The target was a DUF2716 domain-containing protein from Exiguobacterium, possibly just one domain of it: MKPWSWIPMTQAEDKKIWHVIDQQFQFAPSTTVFPSYHAPSPFITYEVDYEKREEIEQMLKRILTDLTVEGKRVMALDWNHQGYWIDPRRPFLRNEEGDWMIPAVPDGDYSFFIASDFRWGYLGHPWEGSITLFGEDMISAFQGTEIFMNEIRRG

The starting design was a 69-residue minibinder: MSERERIIVFIEFLLRKMPKRVRRFIRRFHDHHHHYYYDDDDAADDLRRLVNYLTNAIAMIIRLLKQLQ

Backbone model:
Amino acid sequence: MKPWSWIPMTQAEDKKIWHVIDQQFQFAPSTTVFPSYHAPSPFITYEVDYEKREEIEQMLKRILTDLTVEGKRVMALDWNHQGYWIDPRRPFLRNEEGDWMIPAVPDGDYSFFIASDFRWGYLGHPWEGSITLFGEDMISAFQGTEIFMNEIRRG
Amino acid sequence: MSERERIIVFIEFLLRKMPKRVRRFIRRFHDHHHHYYYDDDDAADDLRRLVNYLTNAIAMIIRLLKQLQ
Repeated sequence: MKPWSWIPMTQAEDKKIWHVIDQQFQFAPSTTVFPSYHAPSPFITYEVDYEKREEIEQMLKRILTDLTVEGKRVMALDWNHQGYWIDPRRPFLRNEEGDWMIPAVPDGDYSFFIASDFRWGYLGHPWEGSITLFGEDMISAFQGTEIFMNEIRRG
Repeated sequence: MSERERIIVFIEFLLRKMPKRVRRFIRRFHDHHHHYYYDDDDAADDLRRLVNYLTNAIAMIIRLLKQLQ
């Protein structure tokens, strides 16, 4: 039996990472007031096209692979839930519901994929139904794809 | 896709996720009797998270339905 490709963060790691997110992104979760965070510039926020869930998922895995040096891992985070380190060059194993442990398309929780040094990221907002990309590398990689989503803000 | 169509798709997405969240909670709750790392405090946390999700999802669906009027 192979271990999960999603490596659970320790409680200490999770707490430290979310402290940075709370402070640097001014994370203030809300179902009514958006945005709930201030991503570092440059950033672009797109409205999610929920009919393109599989395409967005495949695109994200490819981009994470392209932006992450071999041997490095990405932070895959779920606010108030277990976070993971993931090697984007390995298969993203699915849980018993057939989903990634942290979904690419936000589905009721804040789902973040962030470089381990915080240089770029992909931030899912479940109630706005949006994805915020930050960091030049992440933005450029996404804009090079064939996936179109409506832009709702940038900075 | 139009804004109206996007709102409808998002409502459908939220409605599909609600029973999945309930099933996940029930499965974890039943399994906690087989895992020594999952205690009553963990079960209470899981329930609180489920109630918060359902409350937020229902409130969002109501807002979205009002936008369609």

The site was mostly loops, many of them acidic. The binder's first helix ran from the target's E47, past Y50 and R53, toward E96, E97, D99 and D107, while its second helix lay against the target's T31, N80, H81 and W127. All structures and binding outcomes here were computed predictions, not measurements. Each step modified the baseline, meaning the best design up to that point.

## Step 1: R6K/L14H

In the binder's first helix, R6 formed a salt bridge with the target's E47, and L14 grazed W127. According to the model, R6K/L14H likely had no effect on binding, so the baseline stood. K6 kept the bridge, suggesting that either positive side chain could serve, and H14 rested against the target's D107.

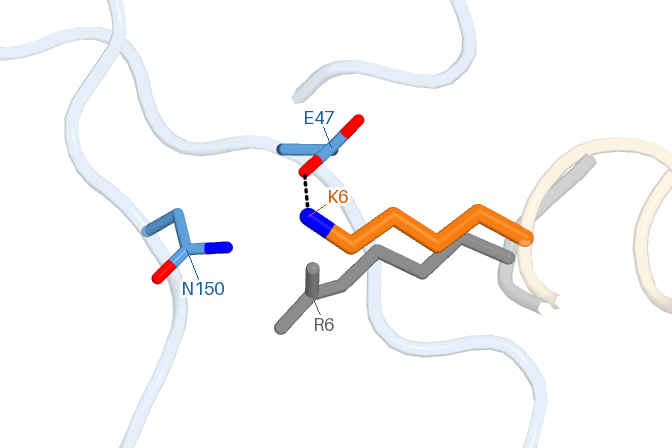
R6K near the target's E47 and N150, with the old side chain gray, the new one orange and target residues blue. The close-ups each come from a single predicted structure, whose polar contacts are dashed; a bond that most other predictions lack is treated as absent in the text.

## Step 2: F10V/F13I

Both first-helix phenylalanines lay against the target's Y50, and F13 also reached R53, P106 and D107. It seemed that F10V/F13I left predicted affinity lower, and the pair was dropped. The variant could not be placed reliably. Short, branched side chains may have covered too little of the surface around Y50.

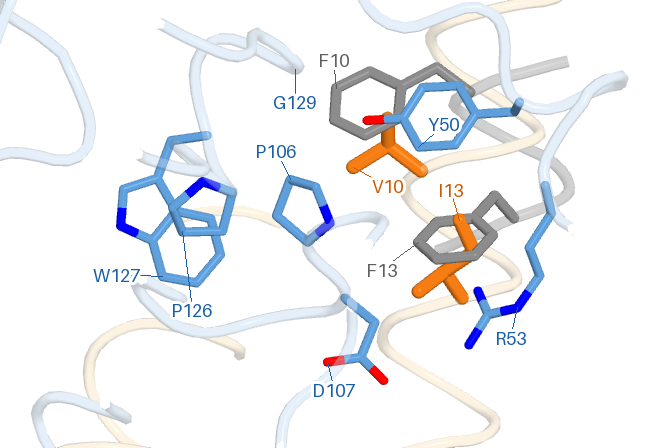
F10V/F13I with the target's Y50, R53, P106, D107 and W127.

## Step 3: Y53E/M60L

On the second helix, Y53 sat against the target's G108 and W127, and M60 also leaned on W127. With Y53E/M60L, computed affinity slipped, and the baseline was unchanged. The binding geometry became uncertain. A carboxylate near the target's D107 and D109 could have been repelled, although M60L may also have contributed.

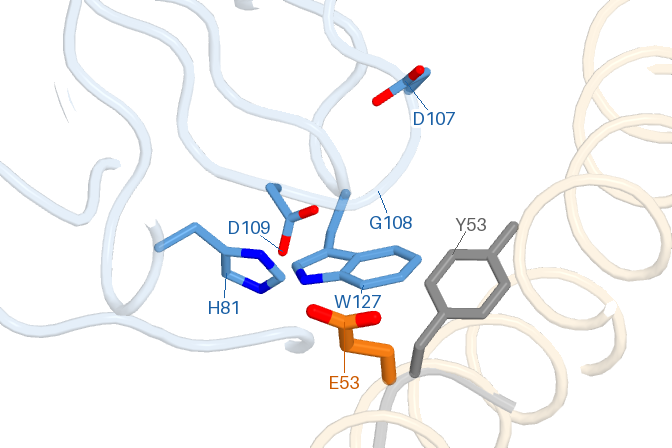
Y53E, laid onto the earlier design's pose, near the target's D107, G108, D109 and W127.

## Step 4: K17R/R27Q

The first helix's K17 paired with the target's D99 and D107, while R27 touched E96 and paired with E97. Against the baseline, K17R/R27Q was predicted to be the weaker binder and was set aside. No dependable placement emerged. Glutamine gave up a charge facing an acidic loop, and the bulkier arginine may have fitted poorly at 17.

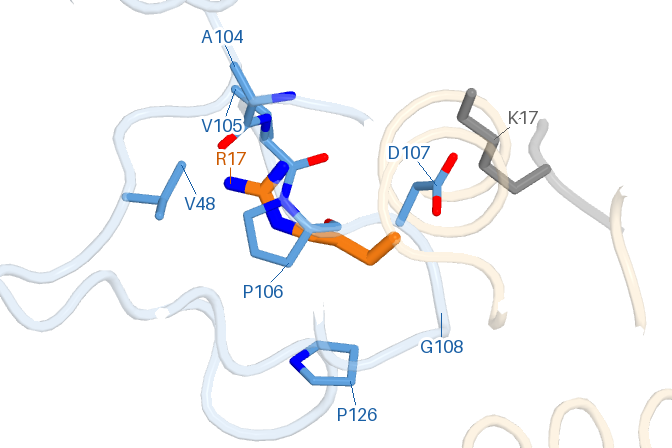
K17R, laid onto the earlier design's pose, beside the target's V105, P106, D107 and G108.

## Step 5: F10R/D46E

The binder's F10 rested on the target's Y50, while D46, on the second helix, had no lasting contact. By the model's account, F10R/D46E likely enhanced binding, and it became the baseline. R10 still lay against Y50 but also hydrogen-bonded to the backbone of the target's P126 and W127. Arginine suits such a spot, with a long stem for packing and a tip that donates hydrogen bonds to carbonyls. E46 remained unengaged, and the binder's R63 lost contact with the target's T32. The new bonds were a plausible explanation, though F10R was never tested alone.

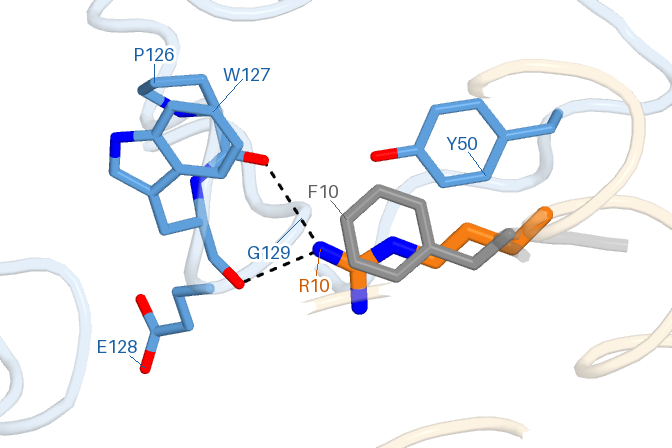
F10R with the target's Y50, P126 and W127.

## Step 6: R10L/K20R

The binder's R10 linked the target's Y50 to the P126–W127 backbone, and K20, further along the helix, bonded to the E97 backbone and paired with D99. R10L/K20R appeared to leave predicted affinity far lower and was discarded. The model could not settle on an arrangement. Since position 20 stayed positive, the likelier cause was leucine's inability to make arginine's hydrogen bonds.

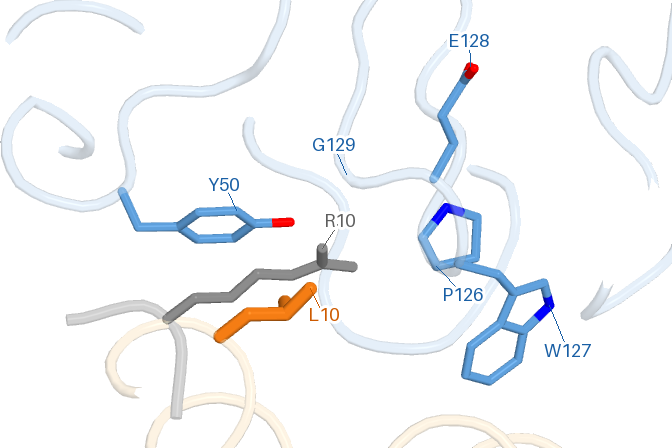
R10L near the target's Y50, P126 and W127.

## Step 7: R10A/Y53D

This step changed the binder's R10, with its Y50 contact and backbone bonds, and Y53, which lay on the target's G108 and W127. With R10A/Y53D, modelled affinity fell steeply, so the baseline held. Again the placement was unreliable. Alanine lacked arginine's reach, and aspartate, a poor helix former, brought negative charge toward an acidic loop. Either could have been costly.

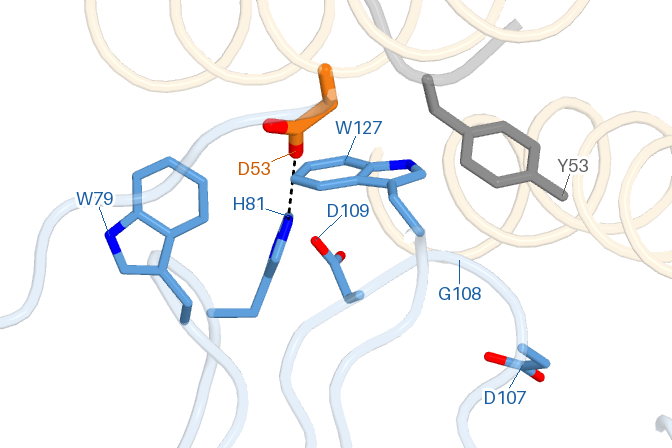
Y53D near the target's D107, G108, D109 and W127.

## Step 8: F13V/R21Y

The binder's F13 touched the target's Y50, R53, V105 and D107, and R21, on the same helix, formed salt bridges with D107 and D109. Compared with the baseline, F13V/R21Y was expected to bind more weakly and was not kept. V13 reached only Y50 and D107, while Y21 lay against D109 and hydrogen-bonded to it. A new bridge from the binder's R23 to the target's E97 apparently could not offset the thinner packing and lost charge.

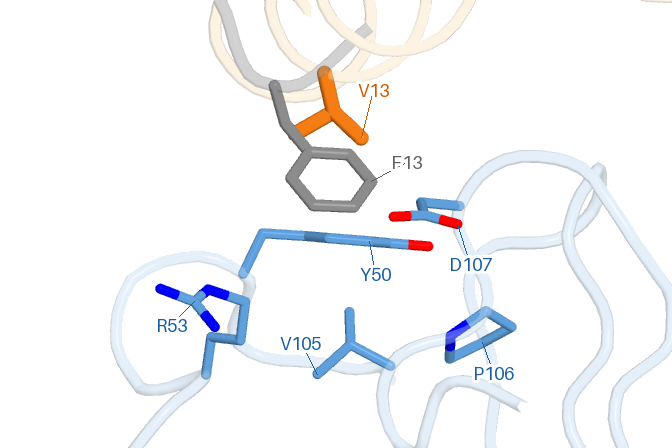
F13V among the target's Y50, R53, V105, P106 and D107.

## Step 9: M1K/K20E

At the binder's N-terminus, M1 touched the target's E51, while K20 engaged the E97 backbone and D99. The model indicated that M1K/K20E likely enhanced binding, and both replacements were carried forward. K1 kept the contact and added salt bridges to the target's D49 and E51. E20 lost the lysine's bonds and put a negative charge near D99. The terminal bridges may have outweighed that apparent mismatch.

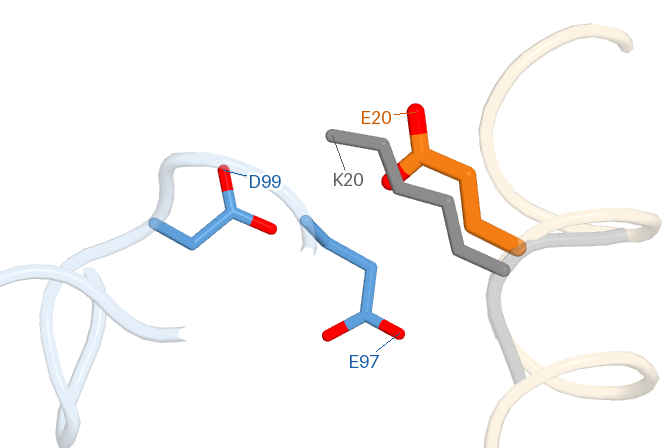
K20E beside the target's E97 and D99.

## Step 10: R16E/R49Y

The first helix's R16 had no persistent partner, and the second helix's R49 only brushed the target's N80 and H81. R16E/R49Y seemed to leave predicted affinity higher and became the baseline. E16 formed a salt bridge with the target's R53, a positive residue in this largely acidic site, and Y49 settled against N80. The binder's F13 also gained contact with R53, and E20 with E97. Both charge matching and packing could have helped.

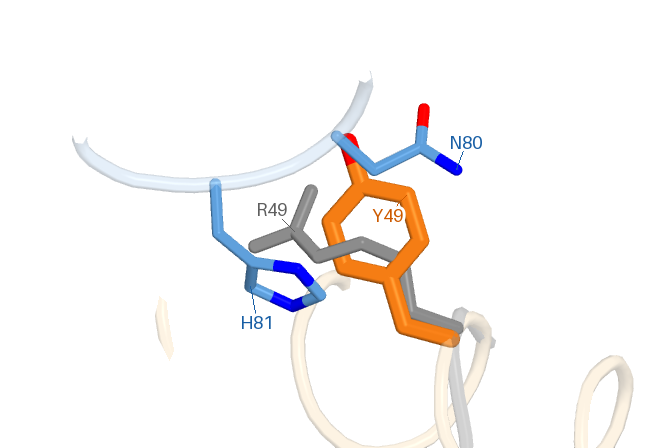
R49Y beside the target's N80 and H81.

## Step 11: R6V/E46Y

The binder's R6 paired with the target's E47, and E46 just reached H81. Once R6V/E46Y was made, computed affinity declined, and the baseline stayed. V6 scarcely touched E47, Y46 found no stable partner, and the binder's R21 lost its bridge to D109. Together with the tolerated lysine in step 1, this suggested that position 6 benefited from positive charge.

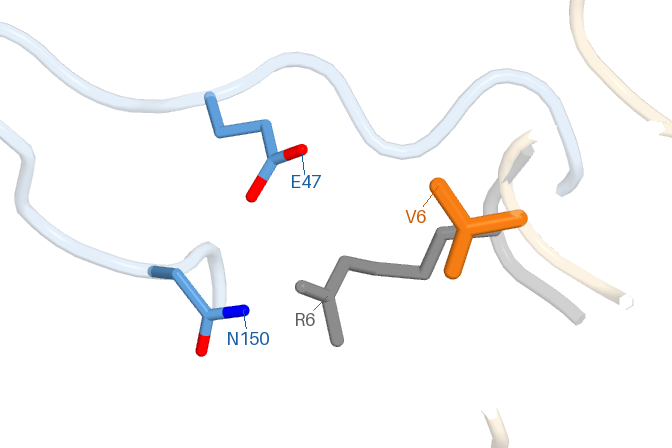
R6V near the target's E47 and N150.

## Step 12: V9I/Y49I

The first helix's V9 sat against the target's Y50 and E51, and the binder's Y49 against N80. Relative to the baseline, V9I/Y49I was predicted to bind about equally well and was not adopted. Both isoleucines preserved those contacts, so a ring seemed unnecessary at 49.

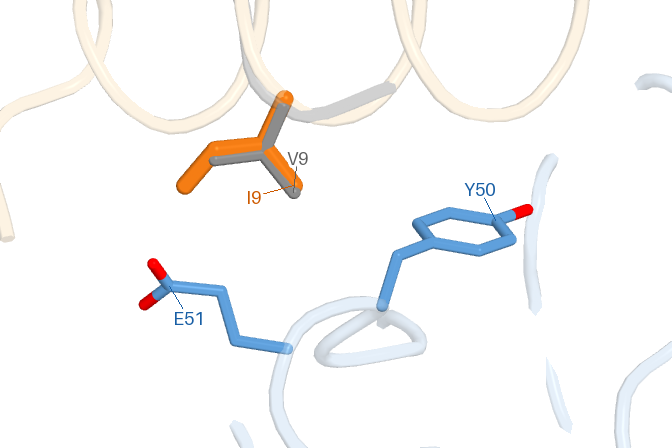
V9I beside the target's Y50 and E51.

## Step 13: R24I/R63Y

The first helix's R24 skimmed the target's N95 and E97, while R63, late in the second helix, hydrogen-bonded to the T31 backbone. Going by the model, R24I/R63Y likely diminished binding greatly, and it was dropped. I24 rested on E97, but Y63 made no lasting contact. Losing the T31 bond may have loosened that end of the helix, though the contacts hardly explained so large a fall.

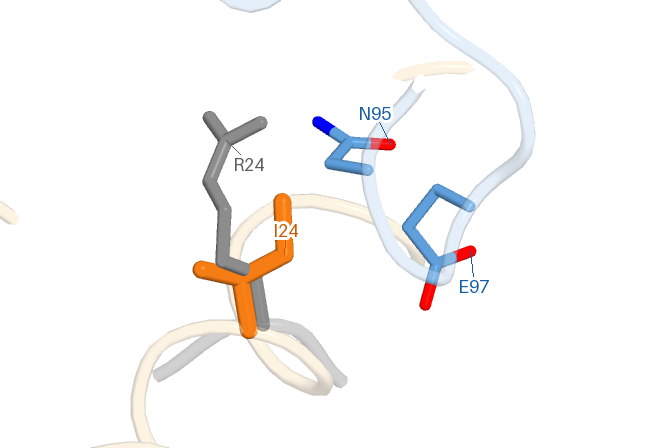
R24I near the target's N95 and E97.

## Step 14: R21G/Y53F

The binder's R21 paired with the target's D107 and D109 and touched G108, while Y53 lay on G108 and W127. R21G/Y53F appeared to leave predicted affinity lower, so the baseline remained. F53 kept the tyrosine's contacts, but G21 had none, although the binder's K17 picked up a bridge to D107 and F13 reached P106. Suspicion fell on glycine, which removed a charge and tends to destabilize helices.

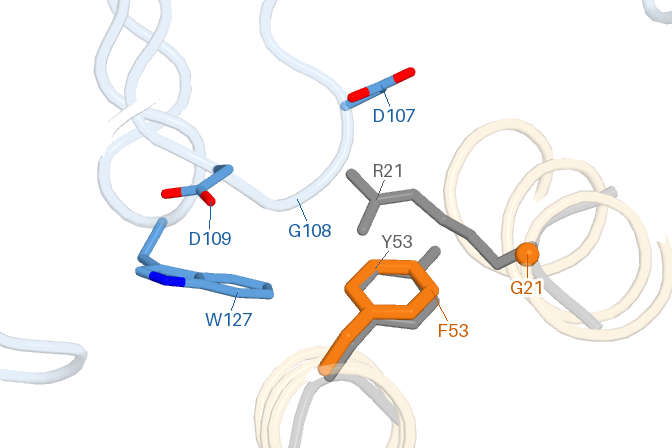
R21G/Y53F with the target's D107, G108, D109 and W127.

## Step 15: E20K/Y53L

The binder's E20 touched the target's E97 but sat near the like-charged D99, and Y53 still contacted G108 and W127. With E20K/Y53L, modelled affinity climbed, giving a new baseline. The restored K20 regained its E97 backbone bond and D99 salt bridge, while L53 touched only G108. The binder's R23 and R24 settled against E97 and its E46 hydrogen-bonded to H81, though R21 lost its bridge to D109. Relieving the charge clash plausibly helped, and leucine may simply have been tolerated.

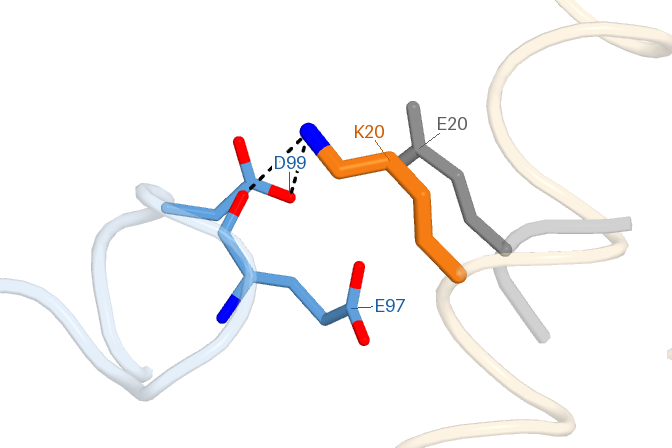
E20K beside the target's E97 and D99.

## Step 16: R24E/A59E

The binder's R24 now lay against the target's N95 and E97, while A59, on the second helix, had no regular contact. Beside the baseline, R24E/A59E was predicted to be an equally good binder, and it was not retained. E24 hydrogen-bonded to N95 and still touched E97, perhaps offsetting its proximity to the negative D99. E59 stayed unengaged.

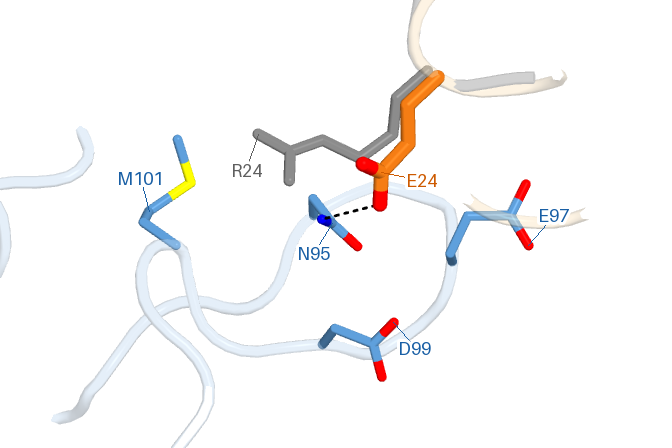
R24E near the target's N95, E97 and D99.

## Step 17: K20Q/R63L

The binder's K20 engaged the target's E97 and D99, and R63 bonded to the T31 backbone. In the model, K20Q/R63L likely diminished binding, and the baseline held. Q20 merely touched E97, L63 had no stable partner, and the binder's R23 let go of E97. Polar bonds disappeared on both helices, and either loss could have mattered.

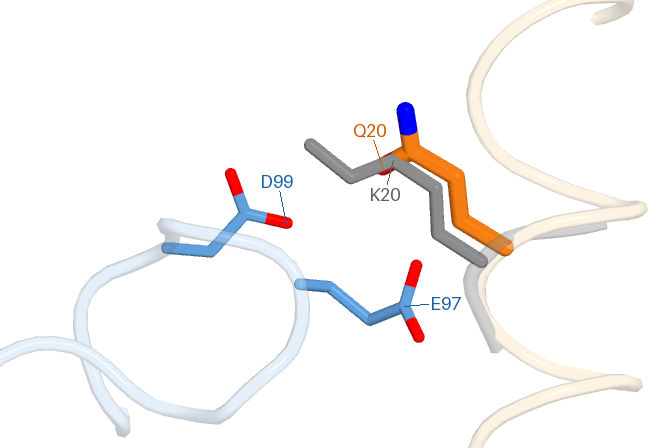
K20Q beside the target's E97 and D99.

## Step 18: R24E/R28K

On the first helix, R24 rested against the target's N95 and E97, and R28 made no sustained contact. R24E/R28K seemed to leave predicted affinity where it was, and the baseline was kept. E24 behaved as in step 16, and K28 found no partner. Position 24 apparently did not need a positive charge.

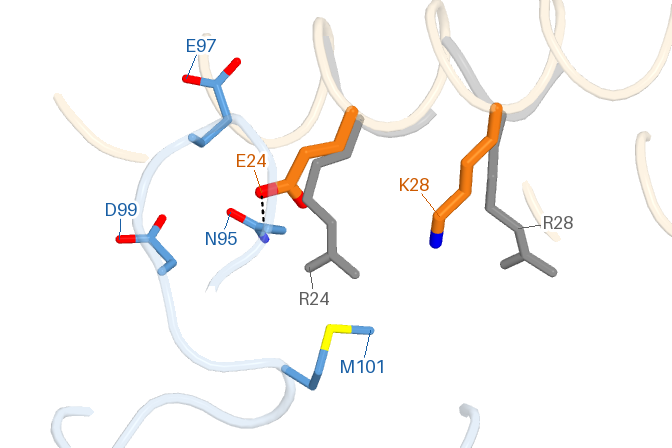
R24E/R28K with the target's N95, E97, D99 and M101.

## The resulting design

The best design came from step 15: KSERERIIVRIEFLLEKMPKRVRRFIRRFHDHHHHYYYDDDDAADELRYLVNLLTNAIAMIIRLLKQLQ

It carried M1K/F10R/R16E/D46E/R49Y/Y53L, with position 20 back at its original lysine. It was predicted to bind far better than the start, with a confidently modelled interface.

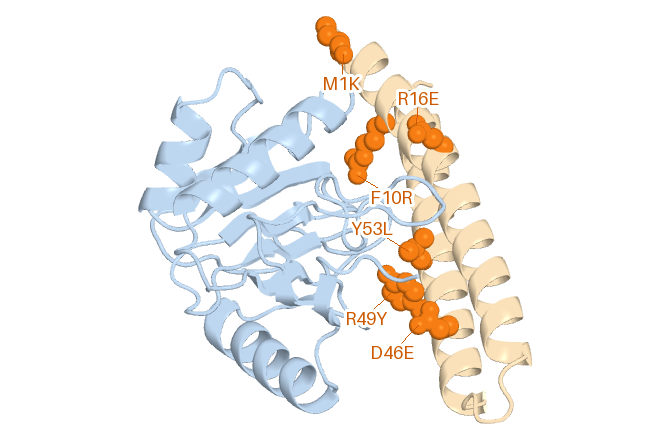
The whole final complex, with the target pale blue, the binder pale orange and side chains that differ from the start as orange spheres.

## What the target wanted

Because replacements came in pairs, individual preferences remained inferences. The predictions favored a first helix centered on R10, packed against the target's Y50 and bonded to the P126–W127 backbone, with the broad ring of F13 beside it. Around these they favored matched charges: positive binder residues at 1 and 6 for the target's E51 and E47, at 17, 20, 21, 23 and 27 for the acidic loops bearing E97, D99 and D107, and glutamate at 16 for the target's R53.

On the second helix, they favored uncharged bulk at 49 and 53, against the target's N80 and G108, and R63 for the T31 backbone. The binder's N56, A57 and M60 covered the target's W127 but were little tested. Binder positions 9, 24, 28 and 59 tolerated the changes tried. The replacements to avoid, on these predictions, were aliphatic residues at 10 or 13, acids at 53, and neutral residues in place of the arginines at 6, 21, 27 or 63.